# Changes to a nanobody against a bacterial mRNA interferase

The starting design is a 125-residue nanobody that sits against a bacterial mRNA interferase using all three CDR loops and part of its framework.

Target sequence: MAEIEIWRGDIVLVDLSGALGGEKKNDASIGARPCVVVQNDGGNRASPLTIVAPLNDAKQYKGYPTQVQVTPQDGVQKDCIVDCGHLRNIDRDARIQKWLGRLSAAAMTRVNEALKASLGL

Starting binder: QVQLVESGGGSVQAGGSLRLSCAASGKTDSIFRMGWFRQAPGKEREGVAALFTETGRTYYADSVKGRFTVSLDNAKNTVYLQMNSLKPEDTALYYCAAWDLTGFDGGIVKIKIYWGQGTQVTVSA

Co-folded model of the target and the binder:
Amino acid sequence: MAEIEIWRGDIVLVDLSGALGGEKKNDASIGARPCVVVQNDGGNRASPLTIVAPLNDAKQYKGYPTQVQVTPQDGVQKDCIVDCGHLRNIDRDARIQKWLGRLSAAAMTRVNEALKASLGL
Amino acid sequence: QVQLVESGGGSVQAGGSLRLSCAASGKTDSIFRMGWFRQAPGKEREGVAALFTETGRTYYADSVKGRFTVSLDNAKNTVYLQMNSLKPEDTALYYCAAWDLTGFDGGIVKIKIYWGQGTQVTVSA
């Protein structure tokens, strides 16, 4: 069975719902969100876990240094925010459901600065 | 814009096997999940098995693990449910479902779920 190979900067559909019980995964409900992969690619190859930053509606912009505004020129479907203030560590194989696209290099440069702010670096 | 047609239901004695099929047609390019649900009279619809089309990852209800197998034929856009070691409690109307990702809008995923009309499975003691 082939697994999705993920790379830093990819936009992926992620199940961010609570429990991961096997039987609950058969439910009709999906708590999936689009997210940007922000973990380094060495980790993405070596670990079952990865780190993602969710996308938020553009109206959620508050001017925080942890928020990155992105546009369709950056690879998203509509103006929105990469929320580097709410990073999630997730099991790749259990939670990633679909590859959606990839952020531009320019957007990822801005994401890098937001991550430094988020992590105190 | 997606139509789902189930087949393969019927009556069988306990311990028997059935194979359900669900053929998807129409605009299937953005379907990312397909699965099977069942509903017995007087009970809520419950998930049975699901498959994510890009990763191949499968999920099963605990009550069917080891007995049922979900699989996908991408060339035919057809998902199957192989049901072995059937029990009377497996008696239900079985529905195919497909999750179509129609887009995302910031943090909001736009999903439409398509349902088949159902195929009856009856397992006699």

Numbering runs sequentially along each chain, without an antibody scheme. All structures and effects described here are a structural model's predictions, unverified by experiment.

In CDR1, binder Phe32 rests on target Leu13, Ile30 and Lys98. CDR2 meets the target around Ala94, Gln97 and Lys98, while CDR3 stretches from target Ala28 and Ile30 across to Leu55 and Lys78. Each mutant is built on, and compared with, the parent sequence, meaning the best design so far.

## Glu54→Thr

Binder Glu54, in CDR2, forms a salt bridge with target Lys98 and a hydrogen bond to the backbone of target Trp99. Relative to the parent sequence, Glu54→Thr greatly weakens the predicted association. The mutant has no reliable placement on the target. Short and uncharged, threonine probably cannot supply either polar link. Glu54 stays.

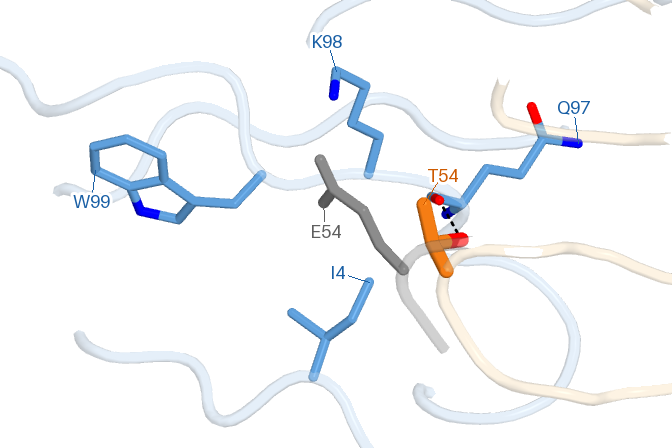
Glu54→Thr beside target Lys98 and Trp99, with the old side chain gray, the new one orange and target residues blue. The close-ups each come from a single predicted structure, whose polar contacts are dashed; a bond that most other predictions lack is treated as absent in the text.

## Phe32→Tyr

Binder Phe32 lies against target Leu13, Ile30 and Lys98. After Phe32→Tyr, the binder is predicted to hold on about as tightly as the parent sequence does. Tyrosine keeps target Leu13 and Lys98 and trades Ile30 for Gln97, suggesting that the hydroxyl adds little to the ring. Phe32 stays.

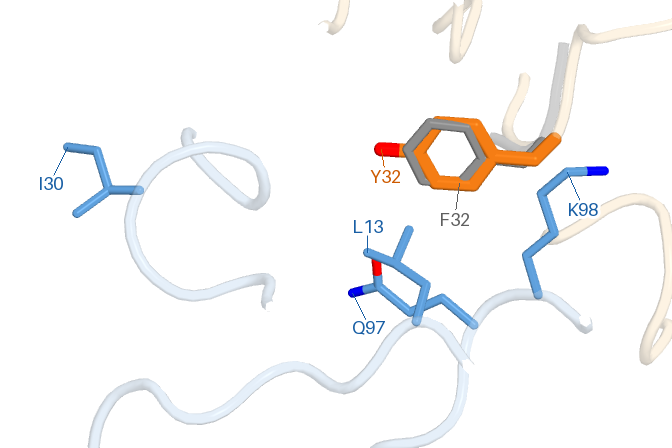
Phe32→Tyr among target Leu13, Ile30, Gln97 and Lys98.

## Gly107→Ala

Binder Gly107, in CDR3, only grazes the target around Pro34 and Leu55 to Asp57. Computed binding after Gly107→Ala is about the same. The methyl group meets target Leu55 and Asn56, but binder Phe104 loses its backbone hydrogen bond to target Gln77, so gains and losses may cancel. The change is dropped.

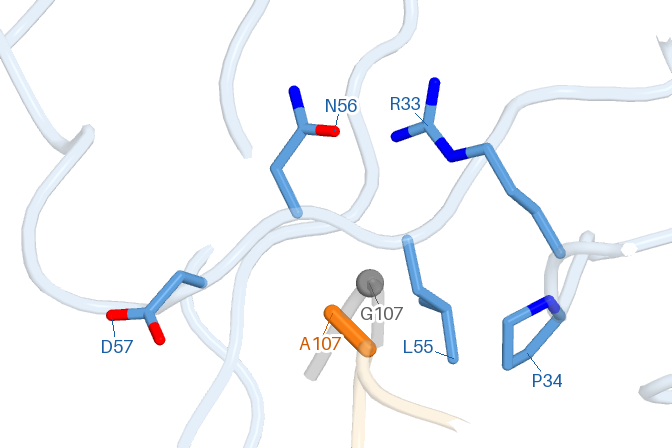
Gly107→Ala near target Pro34, Leu55, Asn56 and Asp57.

## Phe104→Pro

Binder Phe104, in CDR3, nestles among target Pro34, Leu55, Gln77 and Leu100, and its backbone hydrogen-bonds to Gln77. With Phe104→Pro, interaction is expected to be strongly disfavoured. No dependable bound arrangement emerges. Proline removes the aromatic ring and constrains the backbone, and either could upset this largely hydrophobic contact. Phe104 stays.

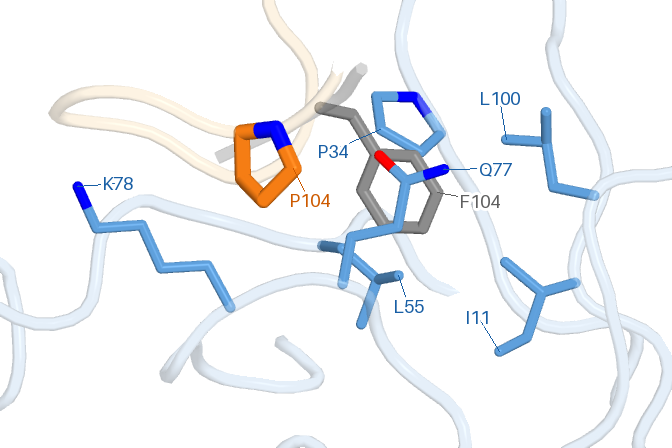
Phe104→Pro among target Pro34, Leu55, Gln77 and Leu100.

## Arg57→Gly

Binder Arg57, in CDR2, leans on target Ala94. The Arg57→Gly mutant is predicted to bind more tightly than the parent sequence. Glycine merely brushes target Asp93, but the binder shifts: its Phe52 reaches target Arg95 and its Thr55 hydrogen-bonds to the backbone of target Ile96, while its Phe104 leaves target Gln77. Removing a long side chain may let CDR2 settle better. Gly57 is carried forward.

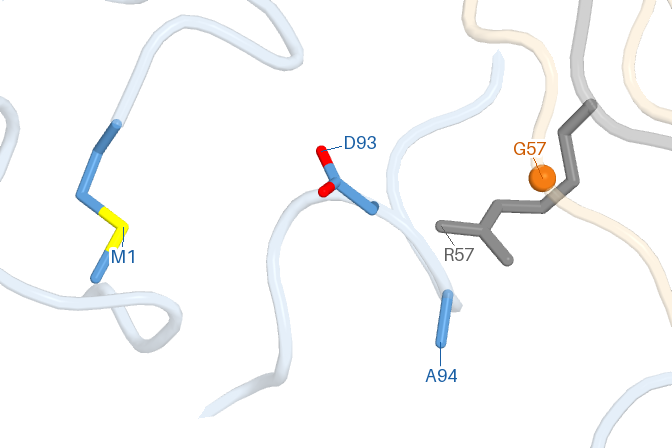
Arg57→Gly near target Asp93 and Ala94.

## Gly107→Tyr

Binder Gly107 now skims target Pro34, Leu55, Asn56 and Cys80. Relative to the parent sequence, Gly107→Tyr leaves the modelled association essentially unaltered. Tyrosine covers target Leu55, Asn56, Asp57 and Lys78 and hydrogen-bonds to Asp57. The pose shifts and binder Phe104 exchanges target Leu55 for Gln77, so the ring may partly replace existing packing. The parent sequence stands.

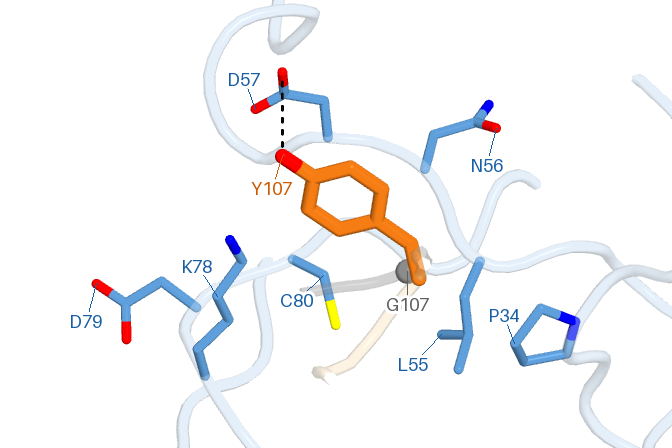
Gly107→Tyr beside target Leu55, Asn56, Asp57 and Lys78.

## Phe52→Leu

Binder Phe52, in CDR2, contacts target Arg95 and Gln97. After Phe52→Leu, the binder is expected to grip more tightly than the parent sequence does. Leucine keeps target Gln97, and the binder moves so that its Tyr59 touches target Ala94 and hydrogen-bonds to Gln97. The smaller hydrophobic side chain perhaps permits a better overall seating. Leu52 joins the parent sequence.

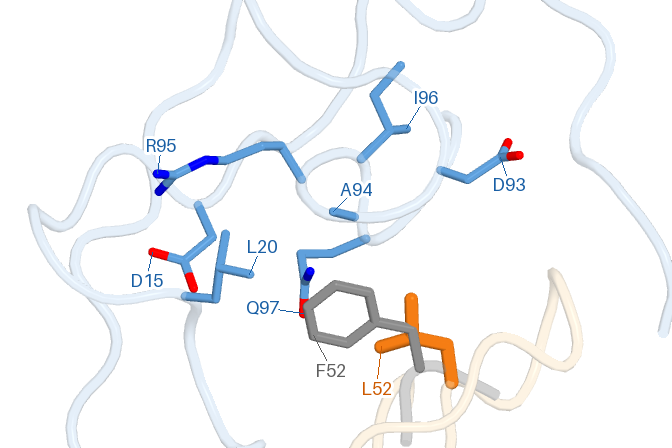
Phe52→Leu near target Ala94, Arg95 and Gln97.

## Gly106→Thr/Ile108→Arg

In CDR3, binder Gly106 lies lightly against target Asn56 to Ala58 and Lys78 to Cys80, and binder Ile108 rests on target Asp57. Predicted binding after Gly106→Thr/Ile108→Arg is weaker. Threonine touches target Cys80, while arginine finds no lasting partner. Reduced loop flexibility or lost isoleucine packing could be responsible. Neither change is kept.

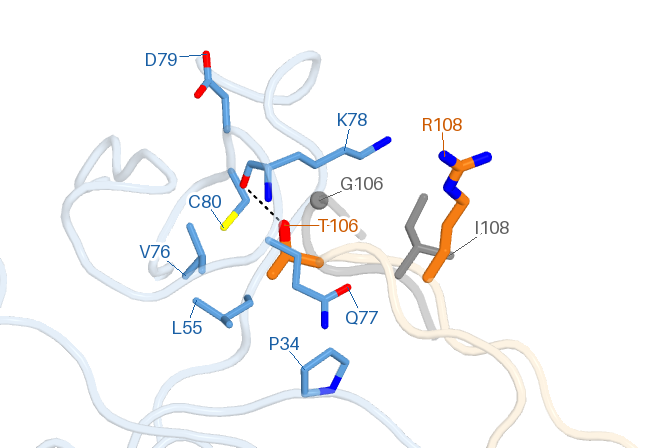
Gly106→Thr/Ile108→Arg near target Gln77, Lys78, Asp79 and Cys80.

## Glu54→Asp

Binder Glu54 lies along target Lys98 and pairs with its charge. With Glu54→Asp, interaction is predicted to be largely unaffected. Aspartate retains the salt bridge and touches target Ile4, so a shorter side chain seems acceptable when a polar link survives. The change is not adopted.

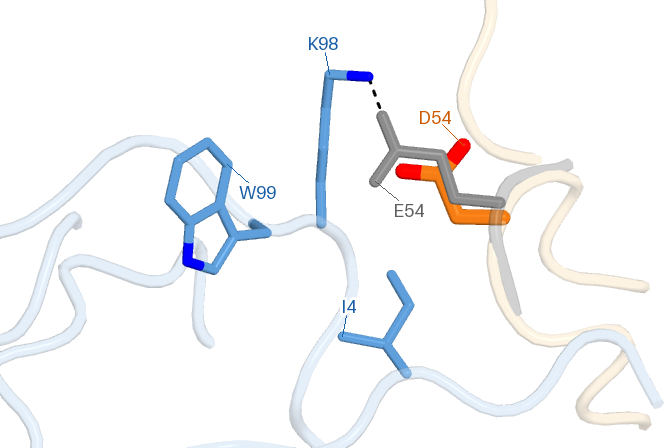
Glu54→Asp beside target Ile4, Lys98 and Trp99.

## Glu54→Gln/Gly107→Tyr

Binder Glu54 holds its salt bridge to target Lys98, and binder Gly107 makes only glancing contact around target Leu55. The Glu54→Gln/Gly107→Tyr mutant is computed to bind more tightly than the parent sequence. Glutamine gives up the salt bridge but contacts target Ile4 and Lys98 and hydrogen-bonds to the backbone of target Trp99. Tyrosine again covers target Leu55 to Asp57 and Lys78, hydrogen-bonding to Asp57.

Tyrosine alone was neutral on an earlier parent sequence, so the gain may come from glutamine, from the pair, or from tyrosine suiting the newer pose. Both changes are carried forward.

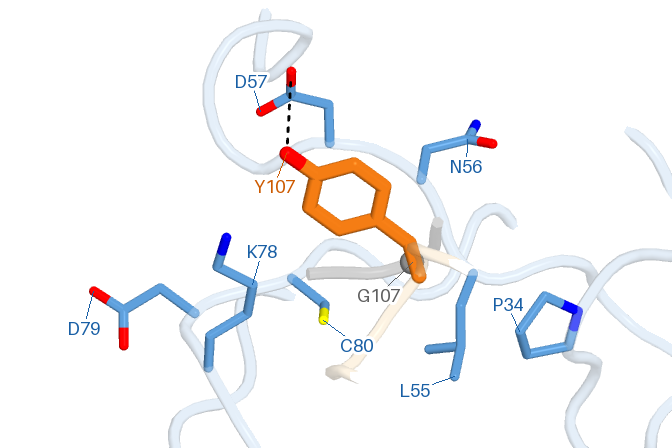
The Gly107→Tyr change beside target Leu55, Asn56, Asp57 and Lys78.

## Thr55→Leu

Binder Thr55, in CDR2, touches target Asp93 and Ile96 and hydrogen-bonds to the Asp93 backbone. Relative to the parent sequence, Thr55→Leu makes no real difference to the predicted association. Leucine lies against target Ile4, Ile96, Gln97 and Lys98, and this broader packing plausibly offsets the missing hydroxyl. Thr55 stays.

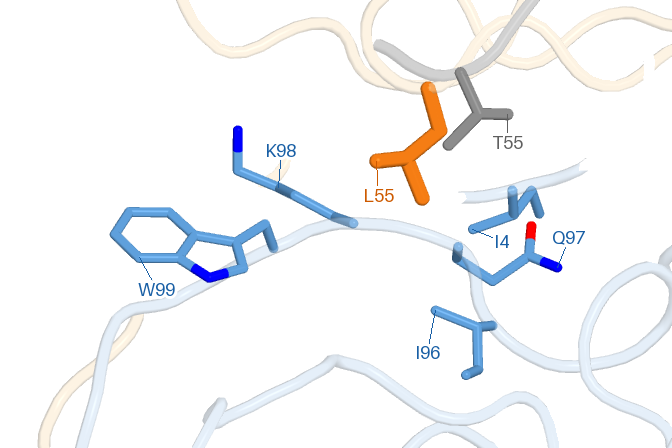
Thr55→Leu near target Ile4, Ile96, Gln97 and Lys98, with the old binder laid onto the new pose.

## Thr55→Ala/Ile111→Glu

Binder Thr55 bonds to the backbone of target Asp93, while binder Ile111, in CDR3, sits on target Ile30. After Thr55→Ala/Ile111→Glu, the modelled binder holds on far more loosely than the parent sequence does. Alanine touches target Ile4, and glutamate hydrogen-bonds to target Ser29 and the Ile30 backbone. Binder Arg33 loses a salt bridge with target Asp15, and binder Arg45 leaves target Asn26.

Placing a charge at a hydrophobic contact may be costly, as may trimming the threonine, and the two effects cannot be separated. Both changes are discarded.

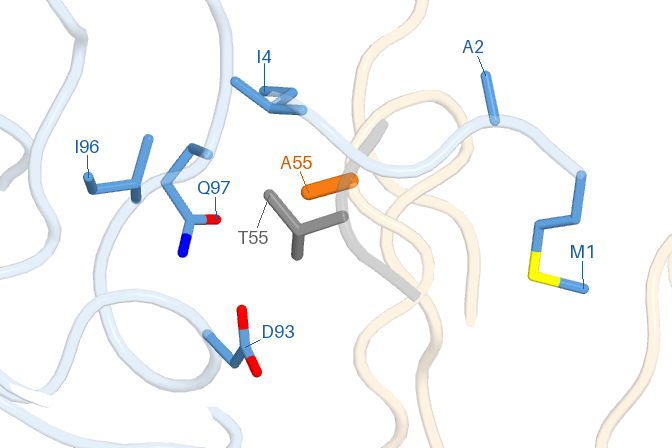
The Thr55→Ala change near target Ile4, Asp93 and Ile96.

## Leu52→Phe/Ile108→Ala

Binder Leu52 contacts target Ala94 and Gln97, whereas binder Ile108 now scarcely reaches target Lys78. Binding after Leu52→Phe/Ile108→Ala is predicted to be weaker. Phenylalanine spreads over target Ala94 to Gln97, and alanine grazes target Pro34. Binder Thr55 switches its hydrogen bond from the backbone of target Asp93 to that of Ile96. The ring may displace CDR2, though this pair alone cannot assign the cause. The parent sequence stands.

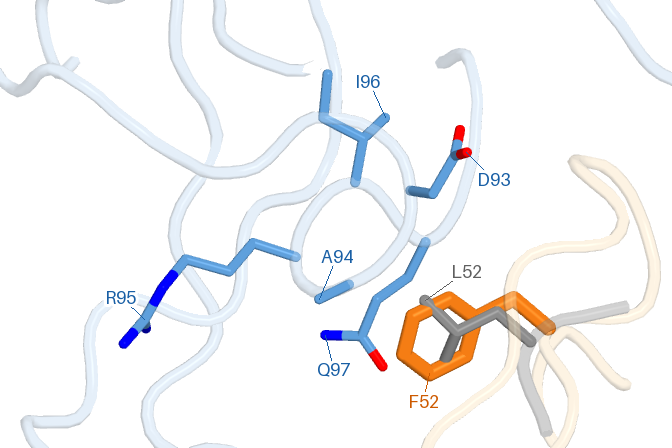
The Leu52→Phe change beside target Asp93 through Gln97.

## Tyr59→Ile

Binder Tyr59, in CDR2, now has only faint contact with target Gly22 and Glu23. With Tyr59→Ile, interaction is expected to be about unchanged. Isoleucine just brushes target Ala94, which suggests that this position is peripheral in the current pose. Tyr59 stays.

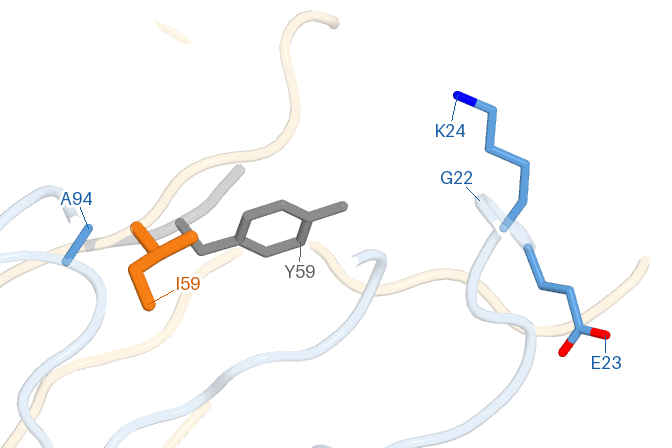
Tyr59→Ile with target Gly22, Glu23 and Ala94.

## Phe32→Leu/Gly56→Thr

Binder Phe32 lies on target Leu13, Ile30, Gln97 and Lys98, and binder Gly56, in CDR2, skims target Met1 and Ala2. The Phe32→Leu/Gly56→Thr mutant is predicted to bind less tightly than the parent sequence. Leucine misses target Ile30, while threonine meets target Glu3 and hydrogen-bonds to Asp93. Binder Gln54 loses its bond to the target Trp99 backbone. Reduced packing or a reshaped CDR2 could explain the result. Neither change is kept.

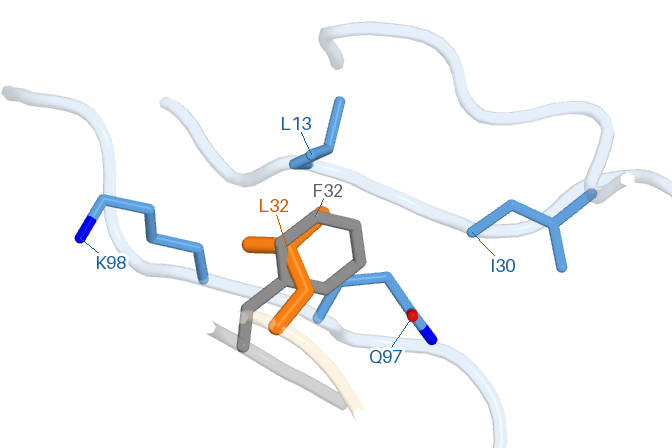
The Phe32→Leu change among target Leu13, Ile30, Gln97 and Lys98.

## Leu52→Phe

Binder Leu52 rests against target Ala94 and Gln97. Relative to the parent sequence, Leu52→Phe weakens the computed association. The ring again spans target Ala94 to Gln97, and binder Thr55 again moves its hydrogen bond from target Asp93 to Ile96. Phenylalanine is thus unfavourable even without Ile108→Ala. Although it touches more residues, its bulk probably disturbs how CDR2 sits. Leu52 stays.

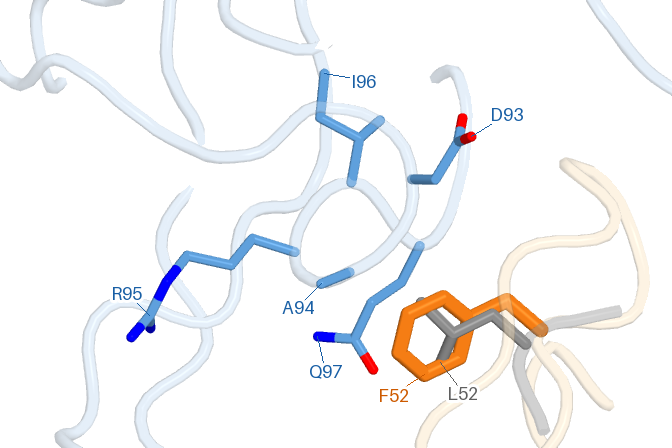
Leu52→Phe beside target Asp93, Ala94, Arg95, Ile96 and Gln97.

## The final design and what the target wants

The best design carries Phe52→Leu/Glu54→Gln/Arg57→Gly/Gly107→Tyr. It is predicted to bind far better than the start, with moderate confidence in the modelled interface.

Final binder: QVQLVESGGGSVQAGGSLRLSCAASGKTDSIFRMGWFRQAPGKEREGVAALLTQTGGTYYADSVKGRFTVSLDNAKNTVYLQMNSLKPEDTALYYCAAWDLTGFDGYIVKIKIYWGQGTQVTVSA

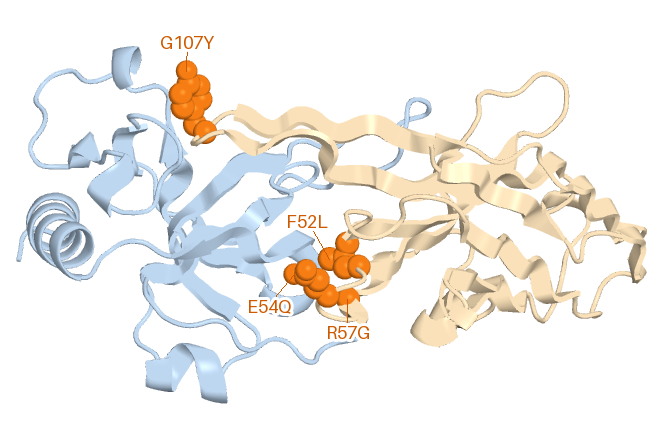
The whole final complex, with the target pale blue, the binder pale orange and side chains that differ from the start as orange spheres.

In the binder's CDR2, the predictions favour modest bulk: leucine over phenylalanine at 52, and glycine over arginine at 57. Binder position 54 appears to need a polar link, either an acid paired with target Lys98 or a glutamine reaching the target Trp99 backbone. Position 55 accepts threonine's hydrogen bond or leucine's packing, and 59 tolerates isoleucine.

Elsewhere on the binder, they favour keeping an aromatic ring at 32, against target Leu13 and Lys98, and phenylalanine at 104, against target Pro34 and Leu100. Tyrosine at 107 reaches target Asp57, though a gain appears only alongside binder Gln54.

The clearest things to avoid are threonine at 54 and proline at 104. Paired changes argue more tentatively for keeping glycine at 56 and 106 and uncharged, hydrophobic side chains at 108 and 111. Added contacts alone often bring no predicted gain, and how a side chain lets the whole binder sit seems to matter more.